Biochemist: The target is an MPN domain-containing protein from Segatella copri.

Target sequence: MKDNARTIKYDSITSYAKEYGVEYMSNENLIASIIGIDPMLQGNEPIRKIFDGSHSLRKASKRTLQELTSIKGIGEKKATAILAAFELGRRFMKEKSKELTDLGSSLDIYNYILPYVKDLEIEESYLFCMDNNFKLIKMVRLSQGGISETPIDVRIVCKEAISCNAVIIALVHNHPSSNCFPSKSDDEITYKIQKACEIMRLYFMDHVIISSKSDQYYSYHDKGRL

Starting minibinder: HKEEVKELFREFFKNFPEEDIELFKEIAIEIIRRNPGDYGDPFSPKFIKDVVKALEELFEIFEDDDDFFDDDDRKRRRRRRRR

The predicted pose of the binder on its target:
Amino acid sequence: MKDNARTIKYDSITSYAKEYGVEYMSNENLIASIIGIDPMLQGNEPIRKIFDGSHSLRKASKRTLQELTSIKGIGEKKATAILAAFELGRRFMKEKSKELTDLGSSLDIYNYILPYVKDLEIEESYLFCMDNNFKLIKMVRLSQGGISETPIDVRIVCKEAISCNAVIIALVHNHPSSNCFPSKSDDEITYKIQKACEIMRLYFMDHVIISSKSDQYYSYHDKGRL
Amino acid sequence: HKEEVKELFREFFKNFPEEDIELFKEIAIEIIRRNPGDYGDPFSPKFIKDVVKALEELFEIFEDDDDFFDDDDRKRRRRRRRR
């Protein structure tokens, strides 16, 4: 009986994971394991096409269902499994960010918001409402969409800050490009919010602009503009 | 003092858009709460006039996002210059 030989050959990725752990597997072999493809038996061509030669999880994560199902050997079930794996990763990072509740610096704000805005193709703006110890009370999405500018309603900023008894607020938004430099509209809304906060005795801690395509951000506070 | 305060706010809100009145009442309460008792009487007419002035400044900030009236000039704001 060849059961042991076939079991070892049949389960080569599984055997590797059992002996060494999944943390030593390549990105390609992690995906192969998730969708049940054994590169030794079925070849690695479907996996190679998912990554498009880049080995990058970021690029693989941008694949649509239609793009994945066009790959020979990847049907809707396997494609859905790939999409689900990346969605779980995004949710994990979101939960990890929520554990960072003391947001006393621009870097803390950046690390908190990064999983919400990384790789976005549109602008989104967020209001951070905090207590006197820089502990986050709530994060509110103020706007979504727009081509070049994110419209922000100062009335809503004030309303949300009052509703949770915030003492400190911060404004955060992304640019879908590699450019995180403020526009004239960004400067204008920053000024308006600063004036409103002075009237209401709120501390306007920062306005942080994040590039969705790079690891860079701009902080009005760090640049001495707040 | 309470009747004077009510009259000052009634006069201030008389020409306000209905959708903004509730928000501005909440803002006024927060401004008062955050500047409570340096005066010995937090509802003095002078203090309340200062609160009304702060609300007017905030209203102008809010209306600056509403750029569809006689264009470009703050002197010609629709809600203040209907004469």
């Amino acid at each position: 009986m060849k059961d042991n030989a076939r079991t070892i050959k049949y389960d080569s990725i599984t055997s590797y994971a059992k002996e060494y752990g999944v943390e030593y597997m390549s990105n390609e072999n992690l995906i192969a394991s998730i969708i049940g493809i054994d590169p030794m038996l079925q070849g690695n061509e479907p996996i190679r096409k998912i990554f498009d030669g880049s080995h990058s999880l970021r690029k693989a994560s941008k694949r649509t269902l239609q793009e994945l199902t066009s790959i020979k050997g990847i049907g809707e079930k396997k494609a859905t499994a790939i999409l689900a794996a990346f969605e779980l990763g995004r949710r994990f990072m979101k939960e990890k960010s929520k554990e960072l509740t003391d947001l006393g610096s621009s870097l803390d704000i950046y690390n908190y918001i990064l999983p919400y805005v990384k790789d976005l193709e549109i602008e989104e703006s967020y209001l951070f409402c905090m207590d006197n110890n820089f502990k986050l009370i709530k994060m509110v999405r103020l706007s979504q969409g727009g081509i070049s500018e994110t419209p922000i309603d100062v009335r809503i900023v004030c309303k949300e800050a009052i509703s949770c008894n915030a003492v400190i607020i911060a404004l955060v938004h992304n640019h879908p490009s590699s450019n995180c430099f403020p526009s004239k509209s960004d400067d204008e809304i920053t000024y308006k919010i600063q004036k409103a906060c002075e009237i209401m005795r709120l501390y306007f801690m920062d306005h942080v602009i994040i590039s969705s395509k790079s690891d860079q951000y701009y902080s009005y506070h760090d640049k001495g503009r707040l | 003092h309470k009747e004077e305060v009510k009259e000052l706010f009634r006069e201030f809100f008389k020409n306000f858009p209905e959708e903004d009145i509730e928000l501005f009442k909440e803002i006024a309460i927060e401004i008062i709460r955050r500047n409570p008792g340096d005066y010995g009487d937090p509802f003095s007419p002078k203090f309340i006039k200062d609160v009304v002035k702060a609300l007017e400044e905030l209203f102008e900030i809010f209306e600056d996002d509403d750029d569809f009236f006689d264009d470009d000039d703050r002197k010609r704001r629709r809600r203040r210059r209907r004469r």

Structural biologist: Every structure and outcome here is a model's prediction, plausible but never measured.

Biochemist: The first round changes the binder's Glu30 to Asn and Pro42 to Ile. What happens?

Structural biologist: Predicted affinity falls sharply. Glu30, in helix 2, rested against target Ile162, while Pro42 sat in a loop without lasting target contact. The variant cannot be placed reliably, so the cause is unclear.

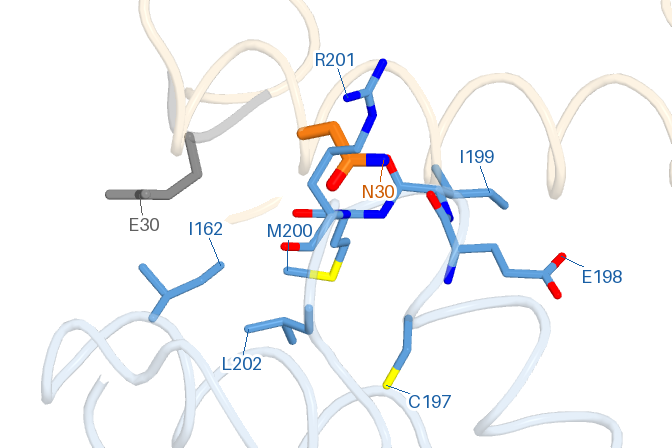
Glu30 to Asn near target Ile162 and Met200, overlaid on the earlier pose, with the old side chain gray, the new orange and the target blue. Only one of the repeated predictions is pictured each time, with dashes for its possible hydrogen bonds; some don't hold up in repeat predictions, and the text doesn't count them.

Biochemist: What about Arg33 to Glu, Arg34 to Met, Phe62 to Leu and Glu63 to Gly?

Structural biologist: They are strongly disfavored, with no dependable pose. Arg34 hydrogen-bonded to the target backbone at Ala166 and Arg201, and Glu63 formed a salt bridge with target Arg155. Methionine and glycine cannot replace those bonds, which may contribute.

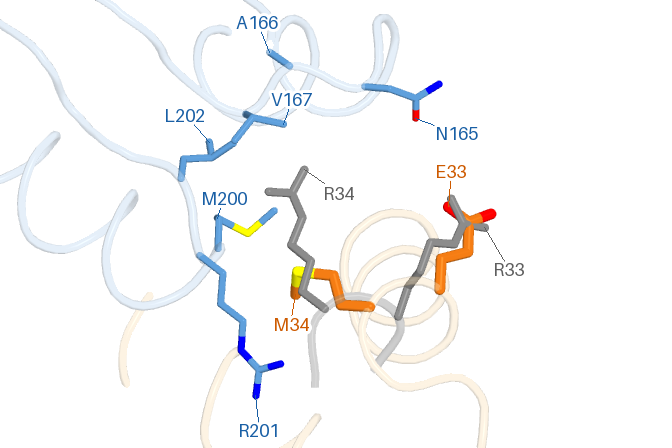
Arg34 to Met and Arg33 to Glu near target Ala166 and Arg201.

Biochemist: And Glu30 to His with Phe62 to Trp?

Structural biologist: Computed binding hardly moves, so neither is kept. His30 adds packing and a backbone hydrogen bond at target Met200. Trp62, in helix 3, still meets target Val154 and Arg155 but loses Cys158. Gains and losses may cancel.

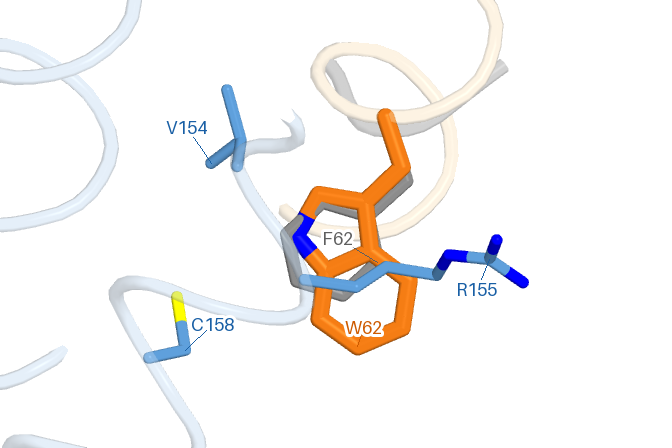
Phe62 to Trp beside target Val154, Arg155 and Cys158.

Biochemist: How do Glu26 to Trp and Asp65 to Trp fare?

Structural biologist: They score far below the starting design. Glu26 only grazed target Ile162, and Asp65 lay near the like-charged target Asp153. Removing that repulsion sounds useful, but tryptophan may be too bulky; without a trustworthy pose, that remains a guess.

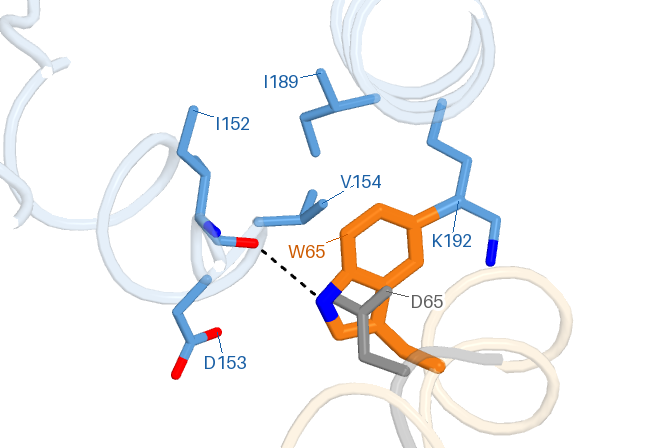
Asp65 to Trp near target Asp153, Val154 and Lys192.

Biochemist: Next come Asp20 to Ala, Glu26 to Ile, Arg34 to Lys and Ala54 to Ile.

Structural biologist: Computed binding goes down steeply, and the placement is uncertain. Alanine cannot keep Asp20's salt bridge to target Arg155. Lysine preserves Arg34's charge but lacks its branched hydrogen-bonding group. Either could matter.

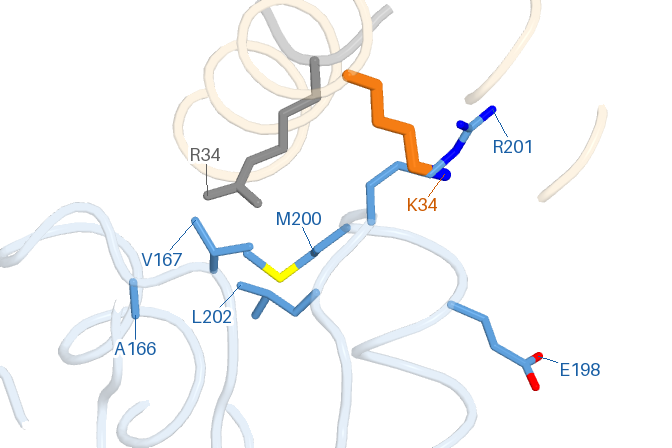
Arg34 to Lys near target Ala166 and Arg201, overlaid on the earlier pose.

Biochemist: What follows from Lys2 to Arg, Glu19 to Asp, Glu26 to Met and Asp64 to Met?

Structural biologist: Predicted affinity rises, making this the best design so far, and all four carry forward. Asp64, in the loop after helix 3, merely brushed target Lys192. Met64 lies against Tyr191 and Lys192, and its backbone hydrogen-bonds to the latter. Covering an aromatic ring and lysine's hydrocarbon stem plausibly helps, though no substitution is tested alone. Met26 makes only glancing contact, and positions 2 and 19 make no steady contact.

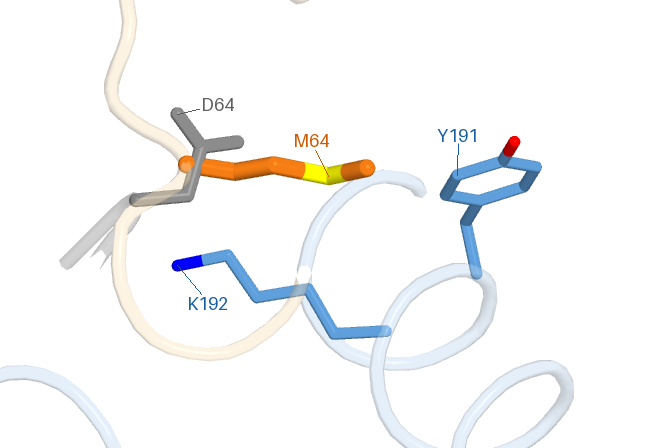
Asp64 to Met beside target Tyr191 and Lys192.

Biochemist: Then Asp20 to Val with Asn35 to Asp?

Structural biologist: The pair scores far below the best design so far. In the loop after helix 2, Asp35 turns a hydrogen bond with target Arg201 into a salt bridge. However, Val20 leaves target Arg155, and Glu63's bridge to it also disappears, perhaps outweighing the new pairing.

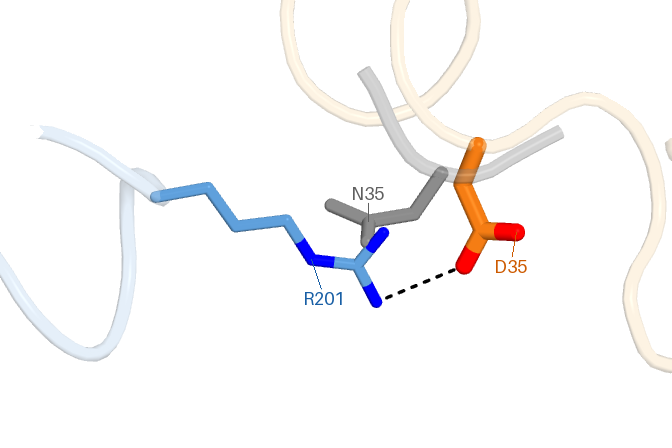
Asn35 to Asp beside target Arg201.

Biochemist: How about Glu30 to Gln and Phe62 to Ile?

Structural biologist: Computed binding goes up, and both enter the best design so far. Gln30 keeps target Ile162, reaches Met200 and hydrogen-bonds to its backbone, as a neutral amide can. Ile62 retains target Val154 and Arg155 but gives up Cys158. Meanwhile Met26 settles against target Ile162, and Ile31 and Glu57 against Ile199. His30 and Trp62 made similar direct contacts without benefit, so this wider packing may be the difference.

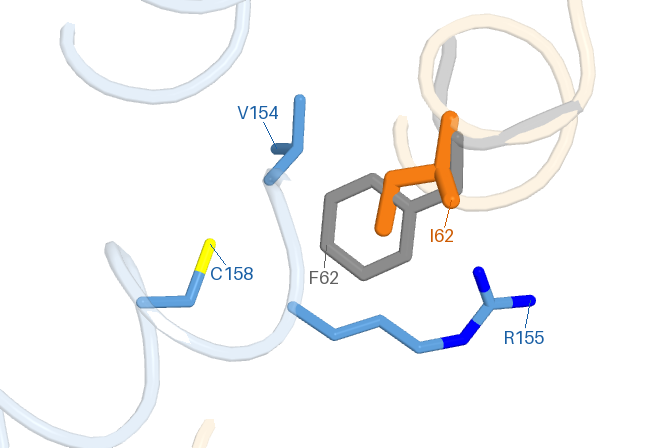
Phe62 to Ile beside target Val154, Arg155 and Cys158.

Biochemist: What do Ile31 to Leu and Arg34 to Met do?

Structural biologist: Predicted affinity falls a long way. Leu31 loses target Ile199, and Met34 touches target Arg201 but makes none of arginine's backbone hydrogen bonds. The binder shifts, pulling Ile27 off target Ile162, which suggests the original residues help hold helix 2 in register.

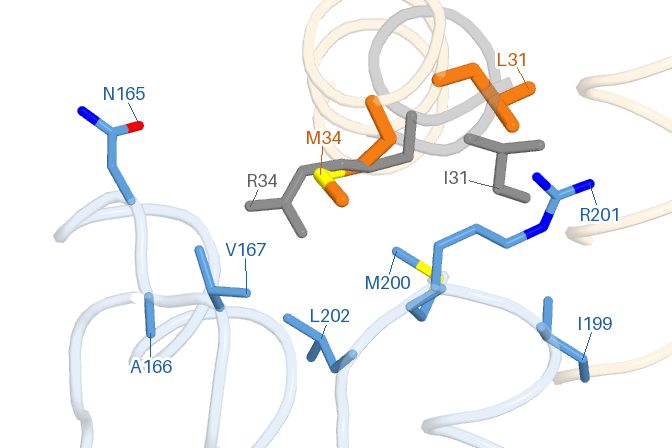
Arg34 to Met and Ile31 to Leu near target Ala166, Ile199 and Arg201.

Biochemist: And Asp67 to Ser with Lys75 to Gln?

Structural biologist: The calculation is essentially indifferent, and neither is kept. Asp67 only skimmed target Glu188, Lys75 in helix 4 had no stable contact, and neither replacement engages the target.

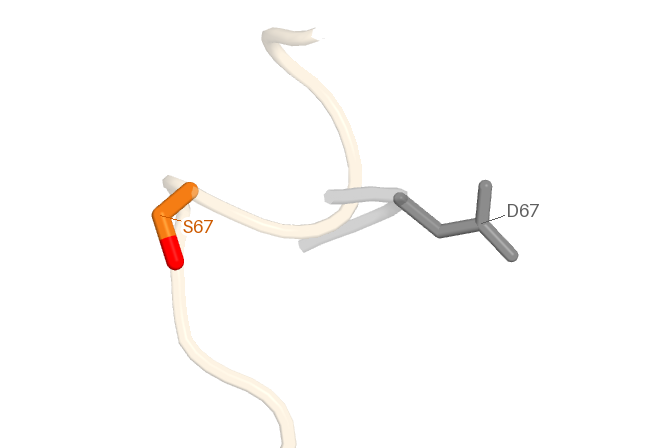
Asp67 to Ser, with the old binder overlaid on the new pose and no target residue near enough to draw.

Biochemist: Suppose Arg34 to Met comes with Ile62 to Phe?

Structural biologist: That is heavily disfavored. Phe62 regains target Cys158, but position 34 loses its backbone hydrogen bonds, the pose moves, and Gln30 stops packing against target Met200. The result again points toward Arg34, though reversing the position 62 substitution may also cost something.

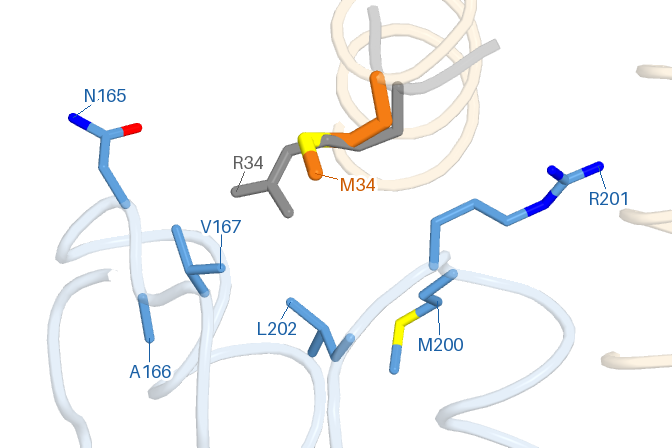
Arg34 to Met near target Ala166 and Arg201.

Biochemist: What about Ile29 to Leu and Asn35 to Asp?

Structural biologist: Computed binding goes down markedly. Leu29 gains only a faint touch on target Ile162. Asp35 again bridges to target Arg201, but the binder slides, separating Leu23 from target Arg155 and Ile27 from Ile162. With Asp20 retained this time, Asp35 itself becomes suspect despite its complementary charge.

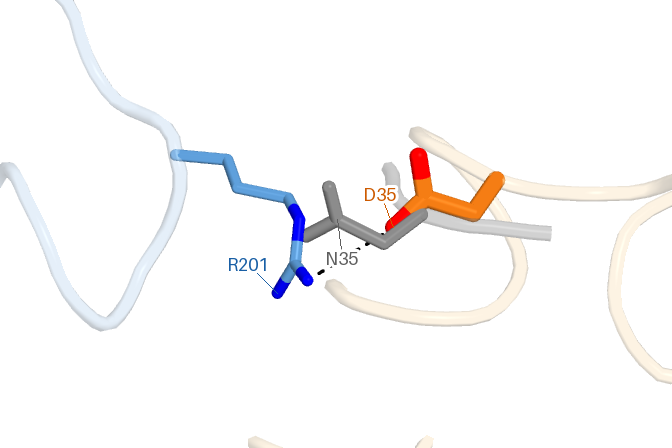
Asn35 to Asp beside target Arg201.

Biochemist: Now Leu23 to Tyr, Asp66 to Gly, Asp70 to Asn and Arg78 to Ser?

Structural biologist: Predicted affinity falls substantially. Leu23, in helix 2, lay against target Arg155 and Lys159; tyrosine hydrogen-bonds to Arg155's backbone but loses Lys159. Asn70 gives up a salt bridge with target Lys184, and Met64 leaves target Tyr191. The damage may be spread across both regions.

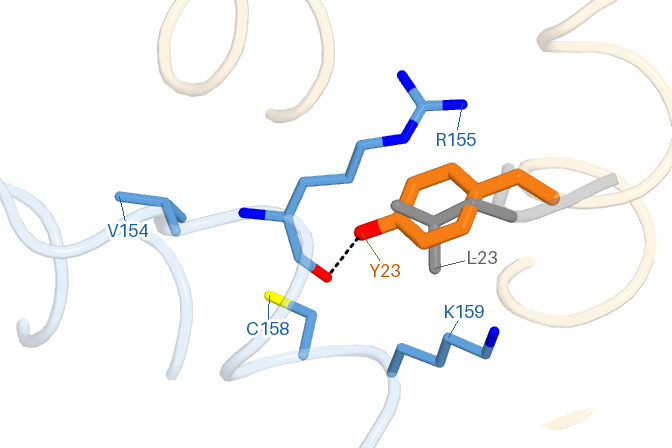
Leu23 to Tyr near target Arg155 and Lys159.

Biochemist: And Leu23 to Phe, Met26 to Arg, Ile31 to Val and Met64 to Ala?

Structural biologist: They score far below the best design so far, with no credible pose. All four original residues supplied nonpolar packing. Valine and alanine shorten that reach, while arginine brings charge toward target Ile162, but their separate effects are unknown.

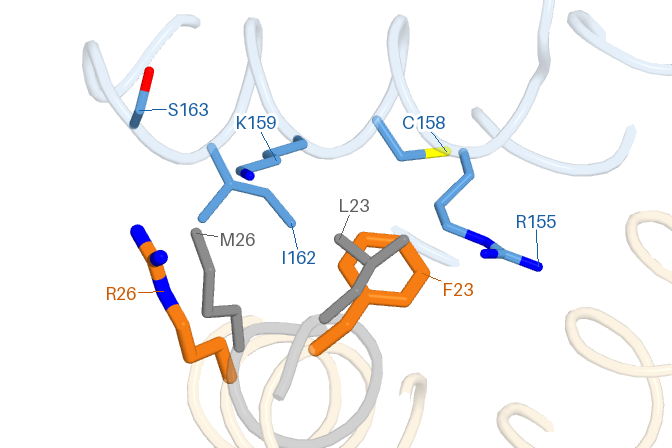
Leu23 to Phe and Met26 to Arg near target Arg155, Lys159 and Ile162.

Biochemist: How do Ala54 to Val, Leu58 to Met, Met64 to Glu and Asp67 to His fare?

Structural biologist: Computed binding goes down, though less drastically. In helix 3, Val54 presses against target Ile199 and Met58 adds Met200. Yet Glu64 hardly reaches target Lys192 and loses Tyr191, consistent with that site preferring nonpolar cover to an opposite charge.

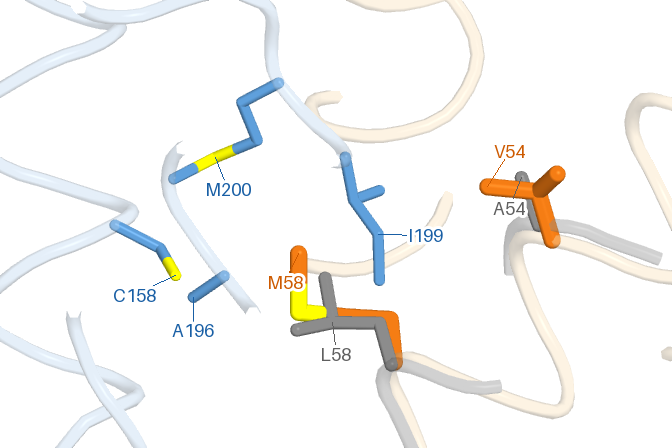
Leu58 to Met and Ala54 to Val near target Ala196, Ile199 and Met200.

Biochemist: What about Arg34 to Phe, Asp67 to Met, Phe68 to Asn and Arg78 to Lys?

Structural biologist: The calculation strongly disfavors them. Phe34 leans on target Arg201 but cannot donate arginine's hydrogen bonds, and helix 2 slips, losing packing at target Lys159 and Ile162. The other positions scarcely meet the target, making Arg34's loss the likeliest cause.

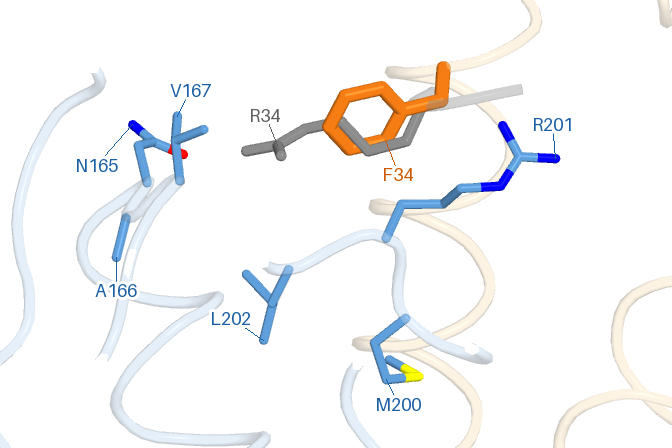
Arg34 to Phe near target Ala166 and Arg201.

Biochemist: Which design is best overall?

Structural biologist: The one from round eight, carrying Arg2, Asp19, Met26, Gln30, Ile62 and Met64. It scores far above the start, with a confidently predicted interface.

Final sequence: HREEVKELFREFFKNFPEDDIELFKMIAIQIIRRNPGDYGDPFSPKFIKDVVKALEELFEIIEMDDDFFDDDDRKRRRRRRRR

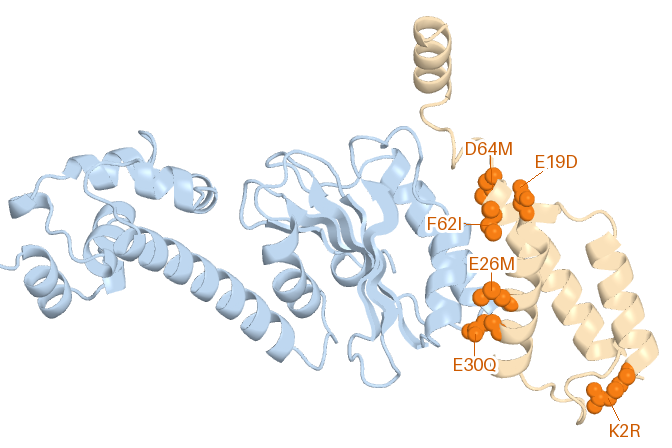
The final complex, with the target pale blue, the binder pale orange and substituted side chains as orange spheres.

Biochemist: So what does this target want from a binder?

Structural biologist: The predictions favor a nonpolar center held by polar contacts. Binder Met26, Ile27, Ile31 and Leu58 cover the target patch formed by Ile162, Ala196, Ile199 and Met200. Aliphatic side chains at 23, 61 and 62 lie along the target's arginine and lysine stems, and Met64 extends the cover to Tyr191.

Around that center, they favor acidic Asp20 and Glu63 for target Arg155, neutral Gln30 for Met200's backbone, Arg34 for the backbone at Ala166 and Arg201, and Asn35 beside Arg201.

They argue against replacing Arg34, putting acids at 35 or 64, or placing aromatics at 23, although each was tried only alongside other substitutions. An added salt bridge seems a poor trade when the surrounding packing is lost.